# Fitting an antibody to a basic surface on an MTTase domain

The binder covers a largely helical surface on the MTTase N-terminal domain of tRNA-2-methylthio-N(6)-dimethylallyladenosine synthase from Desulforamulus reducens. Lysines and arginines crowd this face, interspersed with aromatic and small nonpolar side chains.

Target sequence: KLYLIQSFGCQMNERDAESLAGMLEDLGYCPTSAQEEADIILLNTCCVRETAESKVFGLLGRLRKLKVAKPDLILGVCGCMSQQEDAAKRIRRSFPFVDLIFGTHNIHELPRMIHQVQE

Starting antibody Fv: VH: QVQLVQSGAEVKKPGASVKVSCKASGYTFTDYDINWVRQAPGQGLEWMGWIDPYDGETDYAQKVQGRVTMTADTSTSTAYMDLRSLRSDDTAVYYCARQYYEEDSEFLDVWGQGTTVTVSS VL: DIVMTQTPLSLSVTPGQPASISCKSSQSLFYKGGKNYLYWYLQKPGQPPQLLIYEASNRFSGVPDRFSGSGSGTDFTLKISRVEAEDVGIYYCMQDLYTPYTFGQGTKVEIK

Backbone model:
Amino acid sequence: KLYLIQSFGCQMNERDAESLAGMLEDLGYCPTSAQEEADIILLNTCCVRETAESKVFGLLGRLRKLKVAKPDLILGVCGCMSQQEDAAKRIRRSFPFVDLIFGTHNIHELPRMIHQVQE
Amino acid sequence: QVQLVQSGAEVKKPGASVKVSCKASGYTFTDYDINWVRQAPGQGLEWMGWIDPYDGETDYAQKVQGRVTMTADTSTSTAYMDLRSLRSDDTAVYYCARQYYEEDSEFLDVWGQGTTVTVSS
Amino acid sequence: DIVMTQTPLSLSVTPGQPASISCKSSQSLFYKGGKNYLYWYLQKPGQPPQLLIYEASNRFSGVPDRFSGSGSGTDFTLKISRVEAEDVGIYYCMQDLYTPYTFGQGTKVEIK
């Protein structure tokens, strides 16, 4: 099984990306750079500006198309943007195909959340 | 004012290559994908692929896979479509179009004026 | 590839009269929890295509309210309540749920 983590924003996201990768590798996933090969894709977002949201929304639209072609693909949005309750609600509502939405405080719950989506 | 302006008409021989440019203005170029769509004379519209100027990622229609390369130059806000090994059935008007995103909605909202490419022996 | 079939392929309409164009896709364009990924474009003579309707039923900004889209799944309709001279051109439906994105054959609308 393969994973891809795509990080957007400031340098602070790099630590979170490393933690996410470690947890995925502990679950038996290996990294890939190709979106179409991944079994799980996480968008690791920075908080913030309206322009950054537009780019995240565009990437979610593109990833929706990939998930249509590959129904077992797990899509997640995480990081600062997802930490805020209002933003997390908007993502859930607007992008119902996204399987995982969690903030920086909930990173350690990733293995549990993956198991729940797979059931 | 959001605008896509394309390069001028081209006449090519079979086997040659063509590179069409699409210069964007009035928005942040890297925020939105650029799609390429062509229209042969008297025919309908045919999607060729898209490019994401942010990271250079592309997706090409199978029919042109292997002959097309889409690129973006962020310093000039210009997308390019390079079609190689031209055939007479590549004669068409080539359009670029911006993929706009507004929260969960998506659509091709702005189109270039079109570039006529004629391939004849 | 998703085949998009438009009917009719040509319409000749008296000014002020309604017009209706059907678009049928070979697979459902409704994605679970989402929308119908069906779009309508008008290509006026000598011009690039312009967006009229997105996601089956939403009018794009600046599009007159005489244009309306309806339908779901595989069957979609564009209606023009009163055709005007400026509406002449070729109408295309398009889907972007699956790659490659595909267009219908086009419906040419003329004033008689």

HC and LC mark the binder's heavy and light chains, each numbered sequentially rather than by an antibody scheme; residues without a prefix belong to the target. The parent is the best design so far. All structures and outcomes here are computed, and none is measured in a laboratory.

## HC D104P + LC Y31D

Problem: HC D104 in CDR-H3 rests against S94 and F95, and LC Y31 in CDR-L1 against R64, V68 and F97. Assume HC D104P + LC Y31D is introduced. Is binding predicted to drop?

Solution: Yes, sharply. No reliable pose emerges. Proline may distort its loop and aspartate cannot supply aromatic packing, but either substitution could be responsible.

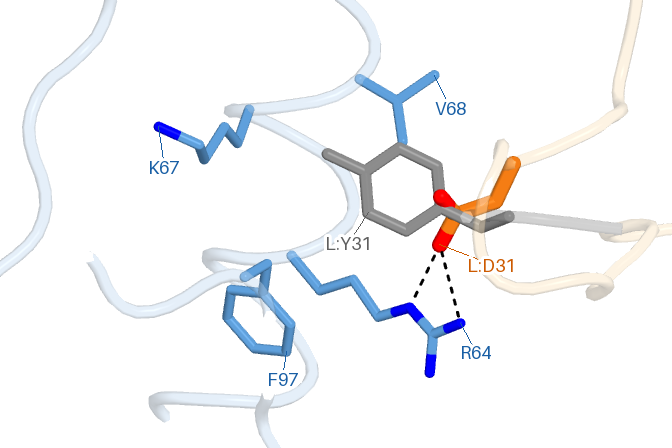
LC Y31D is shown with the old side chain gray, the new one orange, and target residues R64, K67, V68 and F97 blue. These views use one predicted model apiece and draw its polar contacts as dashes; the text goes by what most predictions agree on, which may be fewer bonds.

## HC D104P + LC Y37A

Problem: HC D104 touches S94 and F95, while LC Y37 in CDR-L1 packs against R64 and hydrogen-bonds to it. Would HC D104P + LC Y37A be worth keeping?

Solution: No, predicted binding declines steeply, and the pose is uncertain. Alanine lacks the ring and hydroxyl that hold R64, though its effect cannot be separated from the proline's.

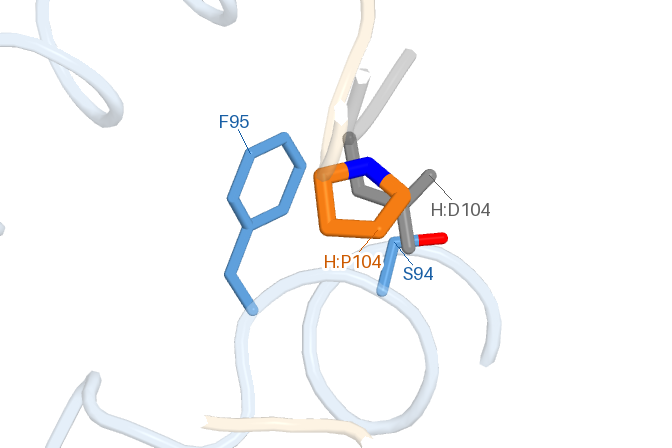
HC D104P is overlaid on the parent's pose beside S94 and F95.

## HC D52E + LC Y37H

Problem: HC D52 in CDR-H2 forms salt bridges with K55 and R62, and LC Y37 holds R64. What is HC D52E + LC Y37H likely to do to binding?

Solution: Likely diminish it greatly. The mutant cannot be placed confidently. Both substitutions alter reach, glutamate being longer and histidine shorter, so either may misalign a polar contact.

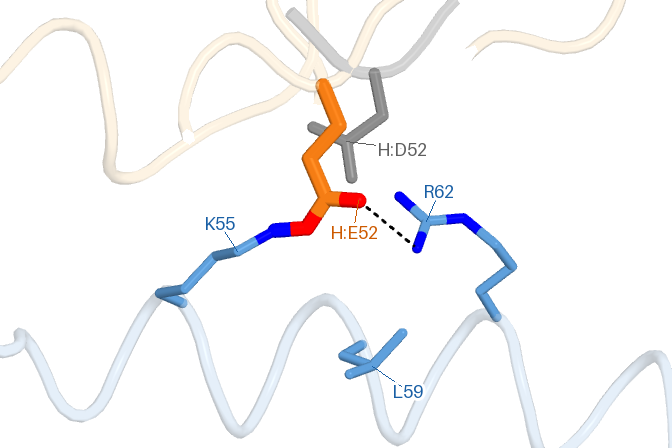
HC D52E appears with K55, L59 and R62.

## HC Y54W

Problem: HC Y54 in CDR-H2 lies against F8 and K55. Might HC Y54W make this a weaker binder?

Solution: Not weaker, just about equivalent in the prediction, so the parent stays. Tryptophan touches the same residues, while LC Y31 loses contact with F97. Either aromatic ring seems adequate here.

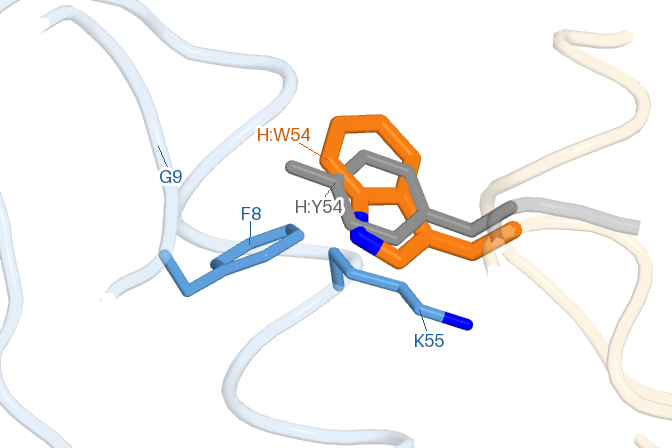
HC Y54W appears with F8, G9 and K55.

## HC D55E

Problem: HC D55 in CDR-H2 has no consistent contact with the target. Relative to the parent, is HC D55E a tighter or a looser binder?

Solution: Looser, by prediction. The mutant has no dependable pose, and the parent's contacts do not explain why a longer acid hurts.

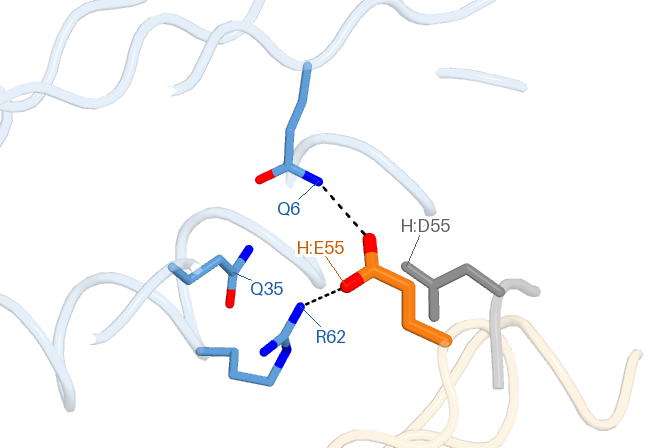
HC D55E is drawn with Q6, Q35 and R62.

## LC D96Y

Problem: LC D96 in CDR-L3 sits against K65. Assume LC D96Y is introduced. Is binding predicted to drop?

Solution: Yes, by a wide margin, leaving no trustworthy pose. A small acid suits a neighboring lysine, whereas tyrosine removes the charge and may crowd the site.

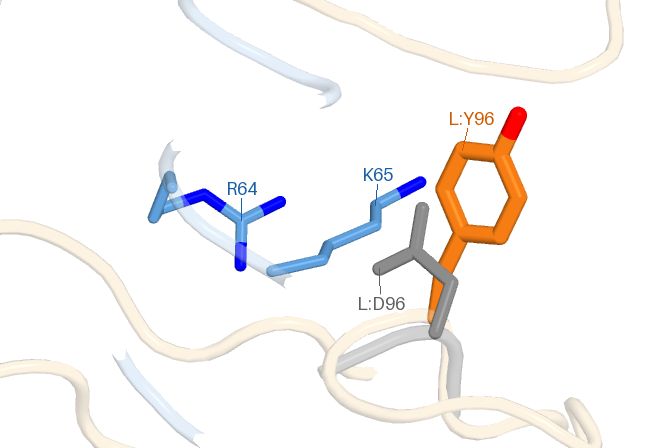
LC D96Y is overlaid on the parent's pose beside R64 and K65.

## HC D52M

Problem: HC D52 pairs with K55 and R62, also packing against the arginine. If HC D52M were adopted, would it be worth keeping?

Solution: No, computed binding falls severely. The pose is unresolved, but methionine cannot form salt bridges, which suggests that nonpolar packing is no replacement for this carboxylate.

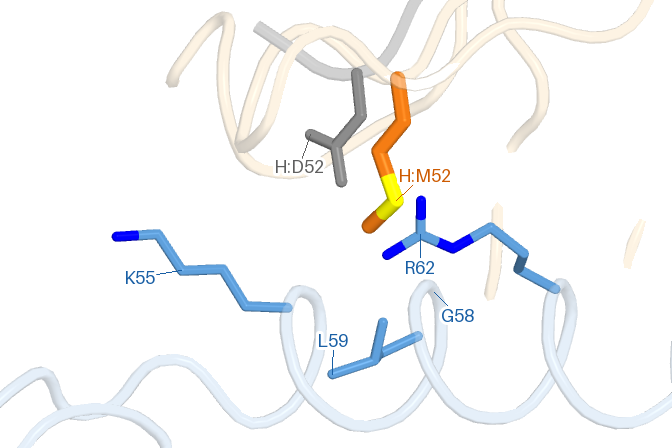
HC D52M appears with K55, G58, L59 and R62.

## HC T30E + LC G33I

Problem: HC T30 in CDR-H1 grazes K55, and LC G33 in CDR-L1 grazes P96. What is HC T30E + LC G33I likely to do to binding?

Solution: Likely weaken it greatly. No convincing pose remains, and such faint contacts do not explain the loss. Branched isoleucine might strain its loop, but neither substitution is tested alone.

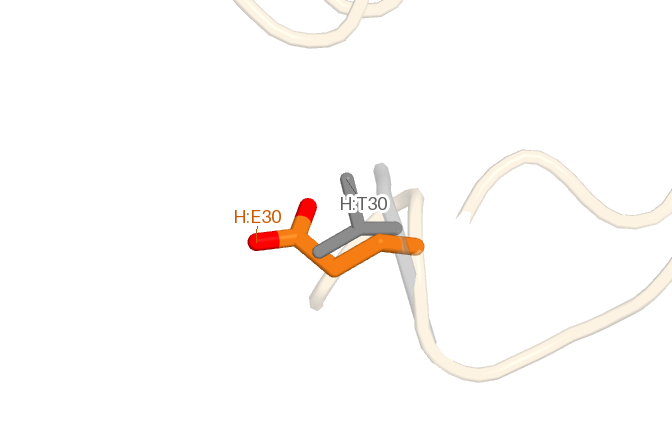
HC T30E is shown with no target residue near enough to draw.

## HC Q99E + LC Y37A

Problem: HC Q99 in CDR-H3 just reaches K65, while LC Y37 hydrogen-bonds to R64. Could HC Q99E + LC Y37A make a weaker binder?

Solution: Yes, a far weaker one is predicted, with no settled pose. Every mutant so far that replaces LC Y37 fares badly, hinting that its hold on R64 matters, although each carries another substitution.

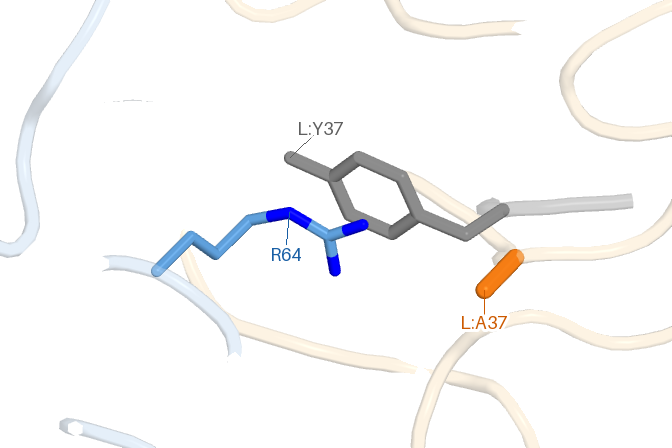
LC Y37A is drawn with R64.

## HC D104G + HC E106H

Problem: In CDR-H3, HC D104 touches S94 and F95, and HC E106 forms salt bridges with R64 and K65. Is HC D104G + HC E106H tighter or looser than the parent?

Solution: Much looser in the prediction, and its placement is unclear. Removing acids probably costs attraction to this basic face, and glycine may also slacken the loop.

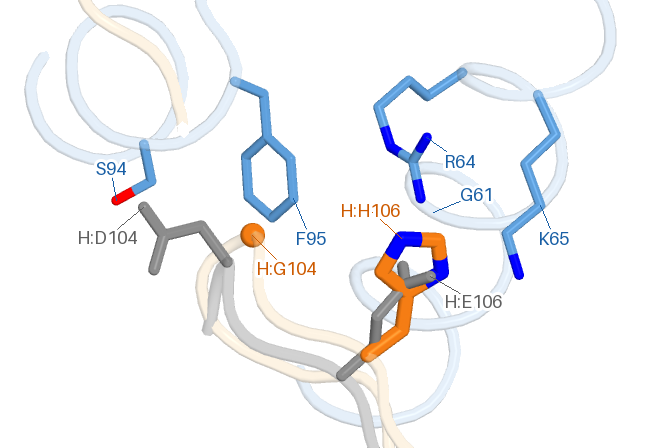
HC D104G + HC E106H is overlaid on the parent's pose with G61, R64, K65, S94 and F95.

## LC Y98V

Problem: LC Y98 in CDR-L3 leans on V68. Assume LC Y98V is introduced. Is binding predicted to drop?

Solution: No, it is predicted to rise greatly, and this mutant becomes the parent. Valine only brushes K65, V68 and A69, but neighboring LC L97 gains a backbone hydrogen bond to R64, while HC E103 stops packing against S94. The smaller side chain may let CDR-L3 settle closer to the helix.

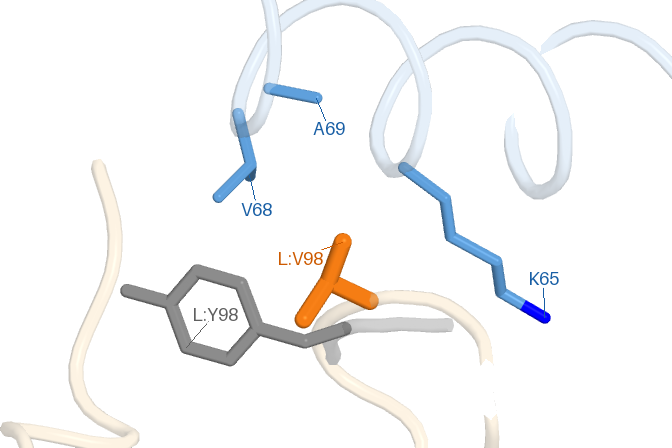
LC Y98V appears with K65, V68 and A69.

## HC Y54W + HC F107Y

Problem: HC Y54 now rests on K55, and HC F107 in CDR-H3 makes no lasting target contact. Would HC Y54W + HC F107Y be worth keeping?

Solution: Not especially; predicted binding barely changes, and the parent stays. Tryptophan reaches F8 as well as K55, and LC V98 packs against V68, while HC Y107 remains unengaged. Extra contacts need not improve a design.

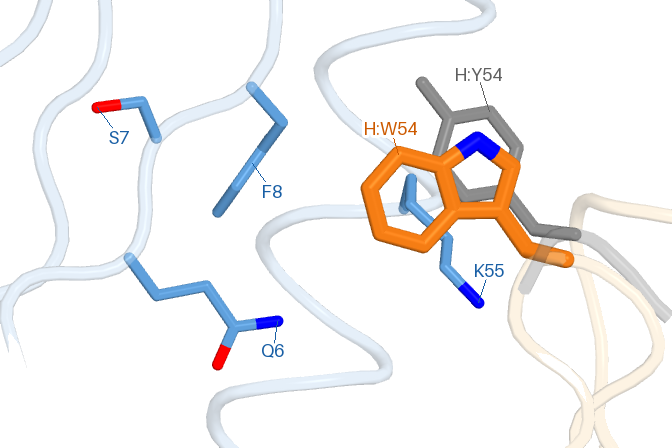
HC Y54W is drawn with Q6, S7, F8 and K55.

## HC D33E + HC Y54W

Problem: HC D33 in CDR-H1 forms a salt bridge with R62, and HC Y54 touches K55. What is HC D33E + HC Y54W likely to do to binding?

Solution: Likely enhance it, and both substitutions are carried forward. HC E33 packs against R62 in place of the salt bridge, and HC W54 spreads across Q6, F8, K55 and L59. HC D55 now pairs with R62, and HC D31 gains a backbone hydrogen bond to K55. However, HC E57 approaches the like-charged E36, and LC Y31 loses F97. Since tryptophan makes little difference in earlier mutants, the substitutions may cooperate, but glutamate is never tested alone.

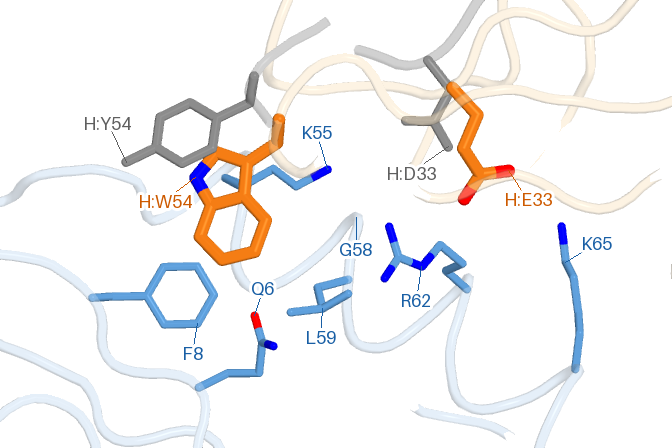
HC D33E + HC Y54W appears with target residues including Q6, F8, K55, L59 and R62.

## HC E57D + LC G33A

Problem: HC E57 in CDR-H2 lies against R62 and near E36, while LC G33 skims P96. Is HC E57D + LC G33A tighter or looser than the parent?

Solution: Looser, as modelled. HC D57 scarcely reaches Q35 and R62, and LC A33 has no stable contact. LC Y31 regains F97, but HC D31 loses its bond to K55, HC E33 its packing against R62, and HC W54 its contact with Q6. Shortening the acid may sacrifice more packing than it relieves repulsion, though the alanine could also contribute.

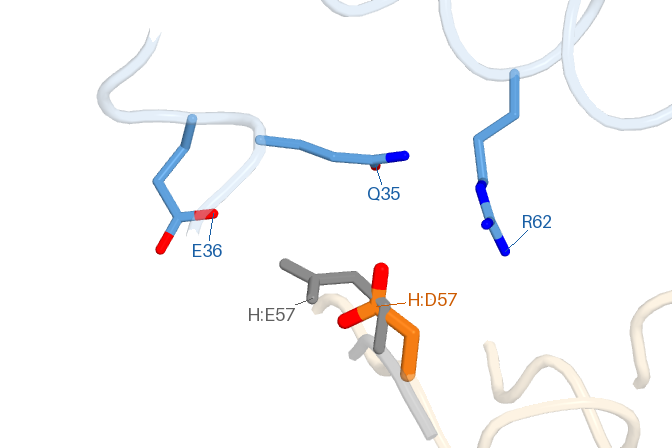
HC E57D is drawn with Q35, E36 and R62.

## HC E103V

Problem: HC E103 in CDR-H3 packs against F57, R90 and S94, forms salt bridges with R90 and R93, and hydrogen-bonds to S94. Assume HC E103V is introduced. Is binding predicted to drop?

Solution: No, it is predicted to stay about level, and the parent is retained. Valine nestles against F57, R90 and F95, so nonpolar packing plausibly offsets the lost polar bonds.

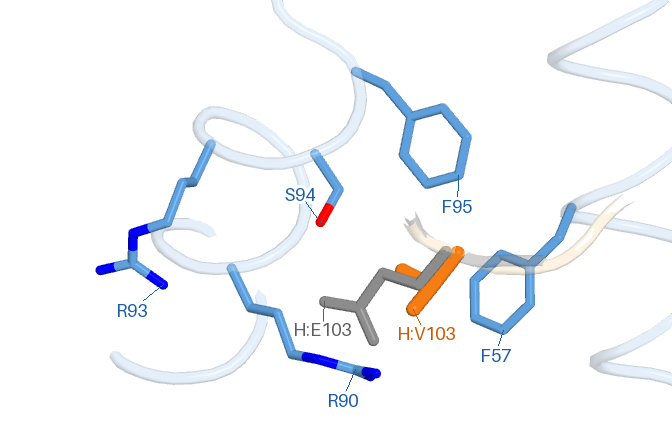
HC E103V appears with F57, R90, R93, S94 and F95.

## HC F107Y + LC G33D

Problem: HC F107 has no regular target partner, and LC G33 lightly touches P96. If HC F107Y + LC G33D were adopted, would it be worth keeping?

Solution: Yes, predicted binding improves, making this the parent. LC D33 packs against P96 and LC Y31 recovers F97, although HC E103 loses packing and a hydrogen bond at S94. HC Y107 still makes no steady contact. The aspartate may seat CDR-L1 better on this basic face, but an indirect contribution from the new tyrosine remains possible.

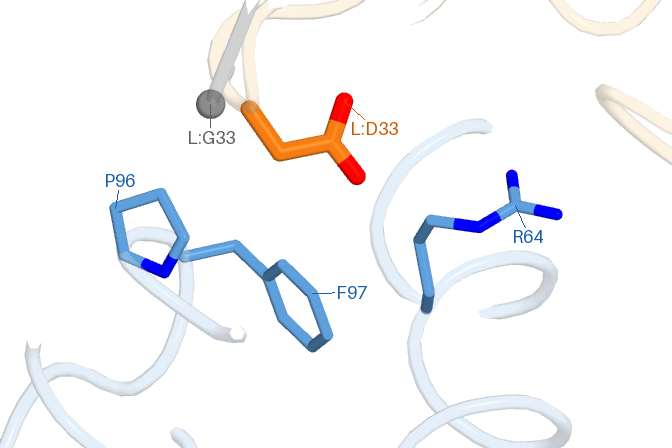
LC G33D is drawn with R64, P96 and F97.

## HC E103D + LC Y37A

Problem: HC E103 touches F57, pairs with R90 and R93, and has a backbone hydrogen bond to S94; LC Y37 holds R64. What is HC E103D + LC Y37A likely to do to binding?

Solution: Likely diminish it, so neither substitution is kept. HC D103 retains its links to F57, R90 and S94 and touches F95, but loses R93. LC A37 releases R64, which gains a salt bridge with LC D96. HC D104 loses its hydrogen bond to S94, LC V98 leaves A69, and LC K32 moves away from the like-charged K67. Because HC E103V is tolerated without salt bridges, the missing tyrosine is the likelier cause, though it is not isolated.

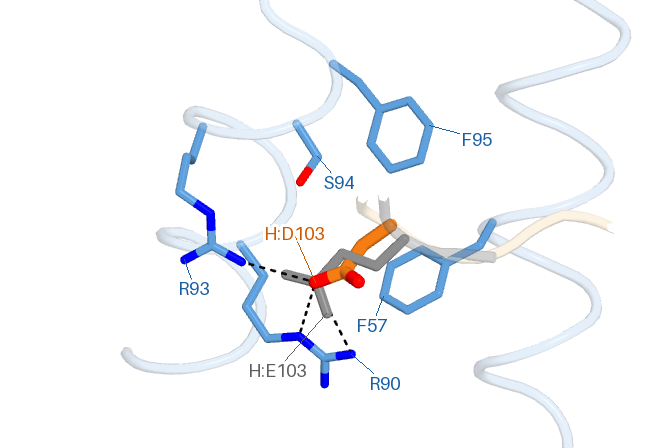
HC E103D appears with F57, R90, R93, S94 and F95.

## HC D33E + HC Y54W + HC F107Y + LC G33D + LC Y98V

The best design overall carries these substitutions. It is predicted to bind far better than the start, and its interface is modelled with confidence.

Final sequence: VH: QVQLVQSGAEVKKPGASVKVSCKASGYTFTDYEINWVRQAPGQGLEWMGWIDPWDGETDYAQKVQGRVTMTADTSTSTAYMDLRSLRSDDTAVYYCARQYYEEDSEYLDVWGQGTTVTVSS VL: DIVMTQTPLSLSVTPGQPASISCKSSQSLFYKDGKNYLYWYLQKPGQPPQLLIYEASNRFSGVPDRFSGSGSGTDFTLKISRVEAEDVGIYYCMQDLVTPYTFGQGTKVEIK

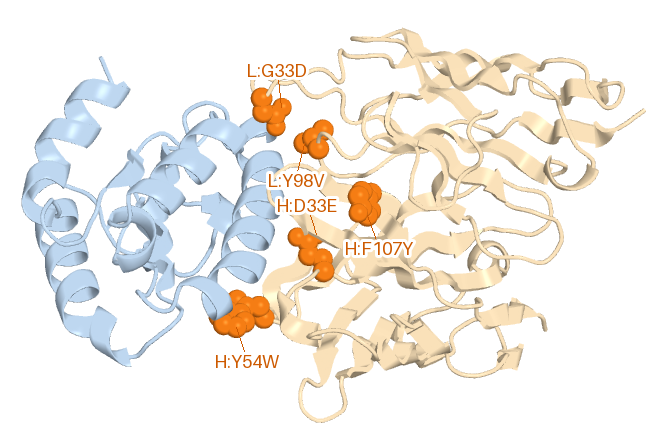
The whole final complex shows the target in pale blue and the binder in pale orange, with side chains that differ from the start as orange spheres.

## What this target wants

The predictions favor acids of suitable length facing the target's basic helix. HC D52 pairs with K55 and R62, supported by HC D55, while HC E106 and LC D96 engage R64 and K65. Single substitutions support keeping aspartate at HC 52, HC 55 and LC 96.

Aromatic side chains surround these charges: HC W50 on R62, HC W54 on F8 and K55, HC Y101 and LC Y101 on K65, LC Y37 on R64, and LC Y31 across R64, V68 and F97. Beside V68, compact valine is strongly preferred to tyrosine at LC 98, while HC 103 accepts glutamate or valine. HC E33 with HC W54, and HC Y107 with LC D33, are favored as pairs.

The predictions argue against bulky neutral replacements at HC 52 or LC 96 and against lengthening HC D55. With less certainty, because the evidence comes from paired substitutions, they also discourage replacing HC D104, HC E106, LC Y31 or LC Y37.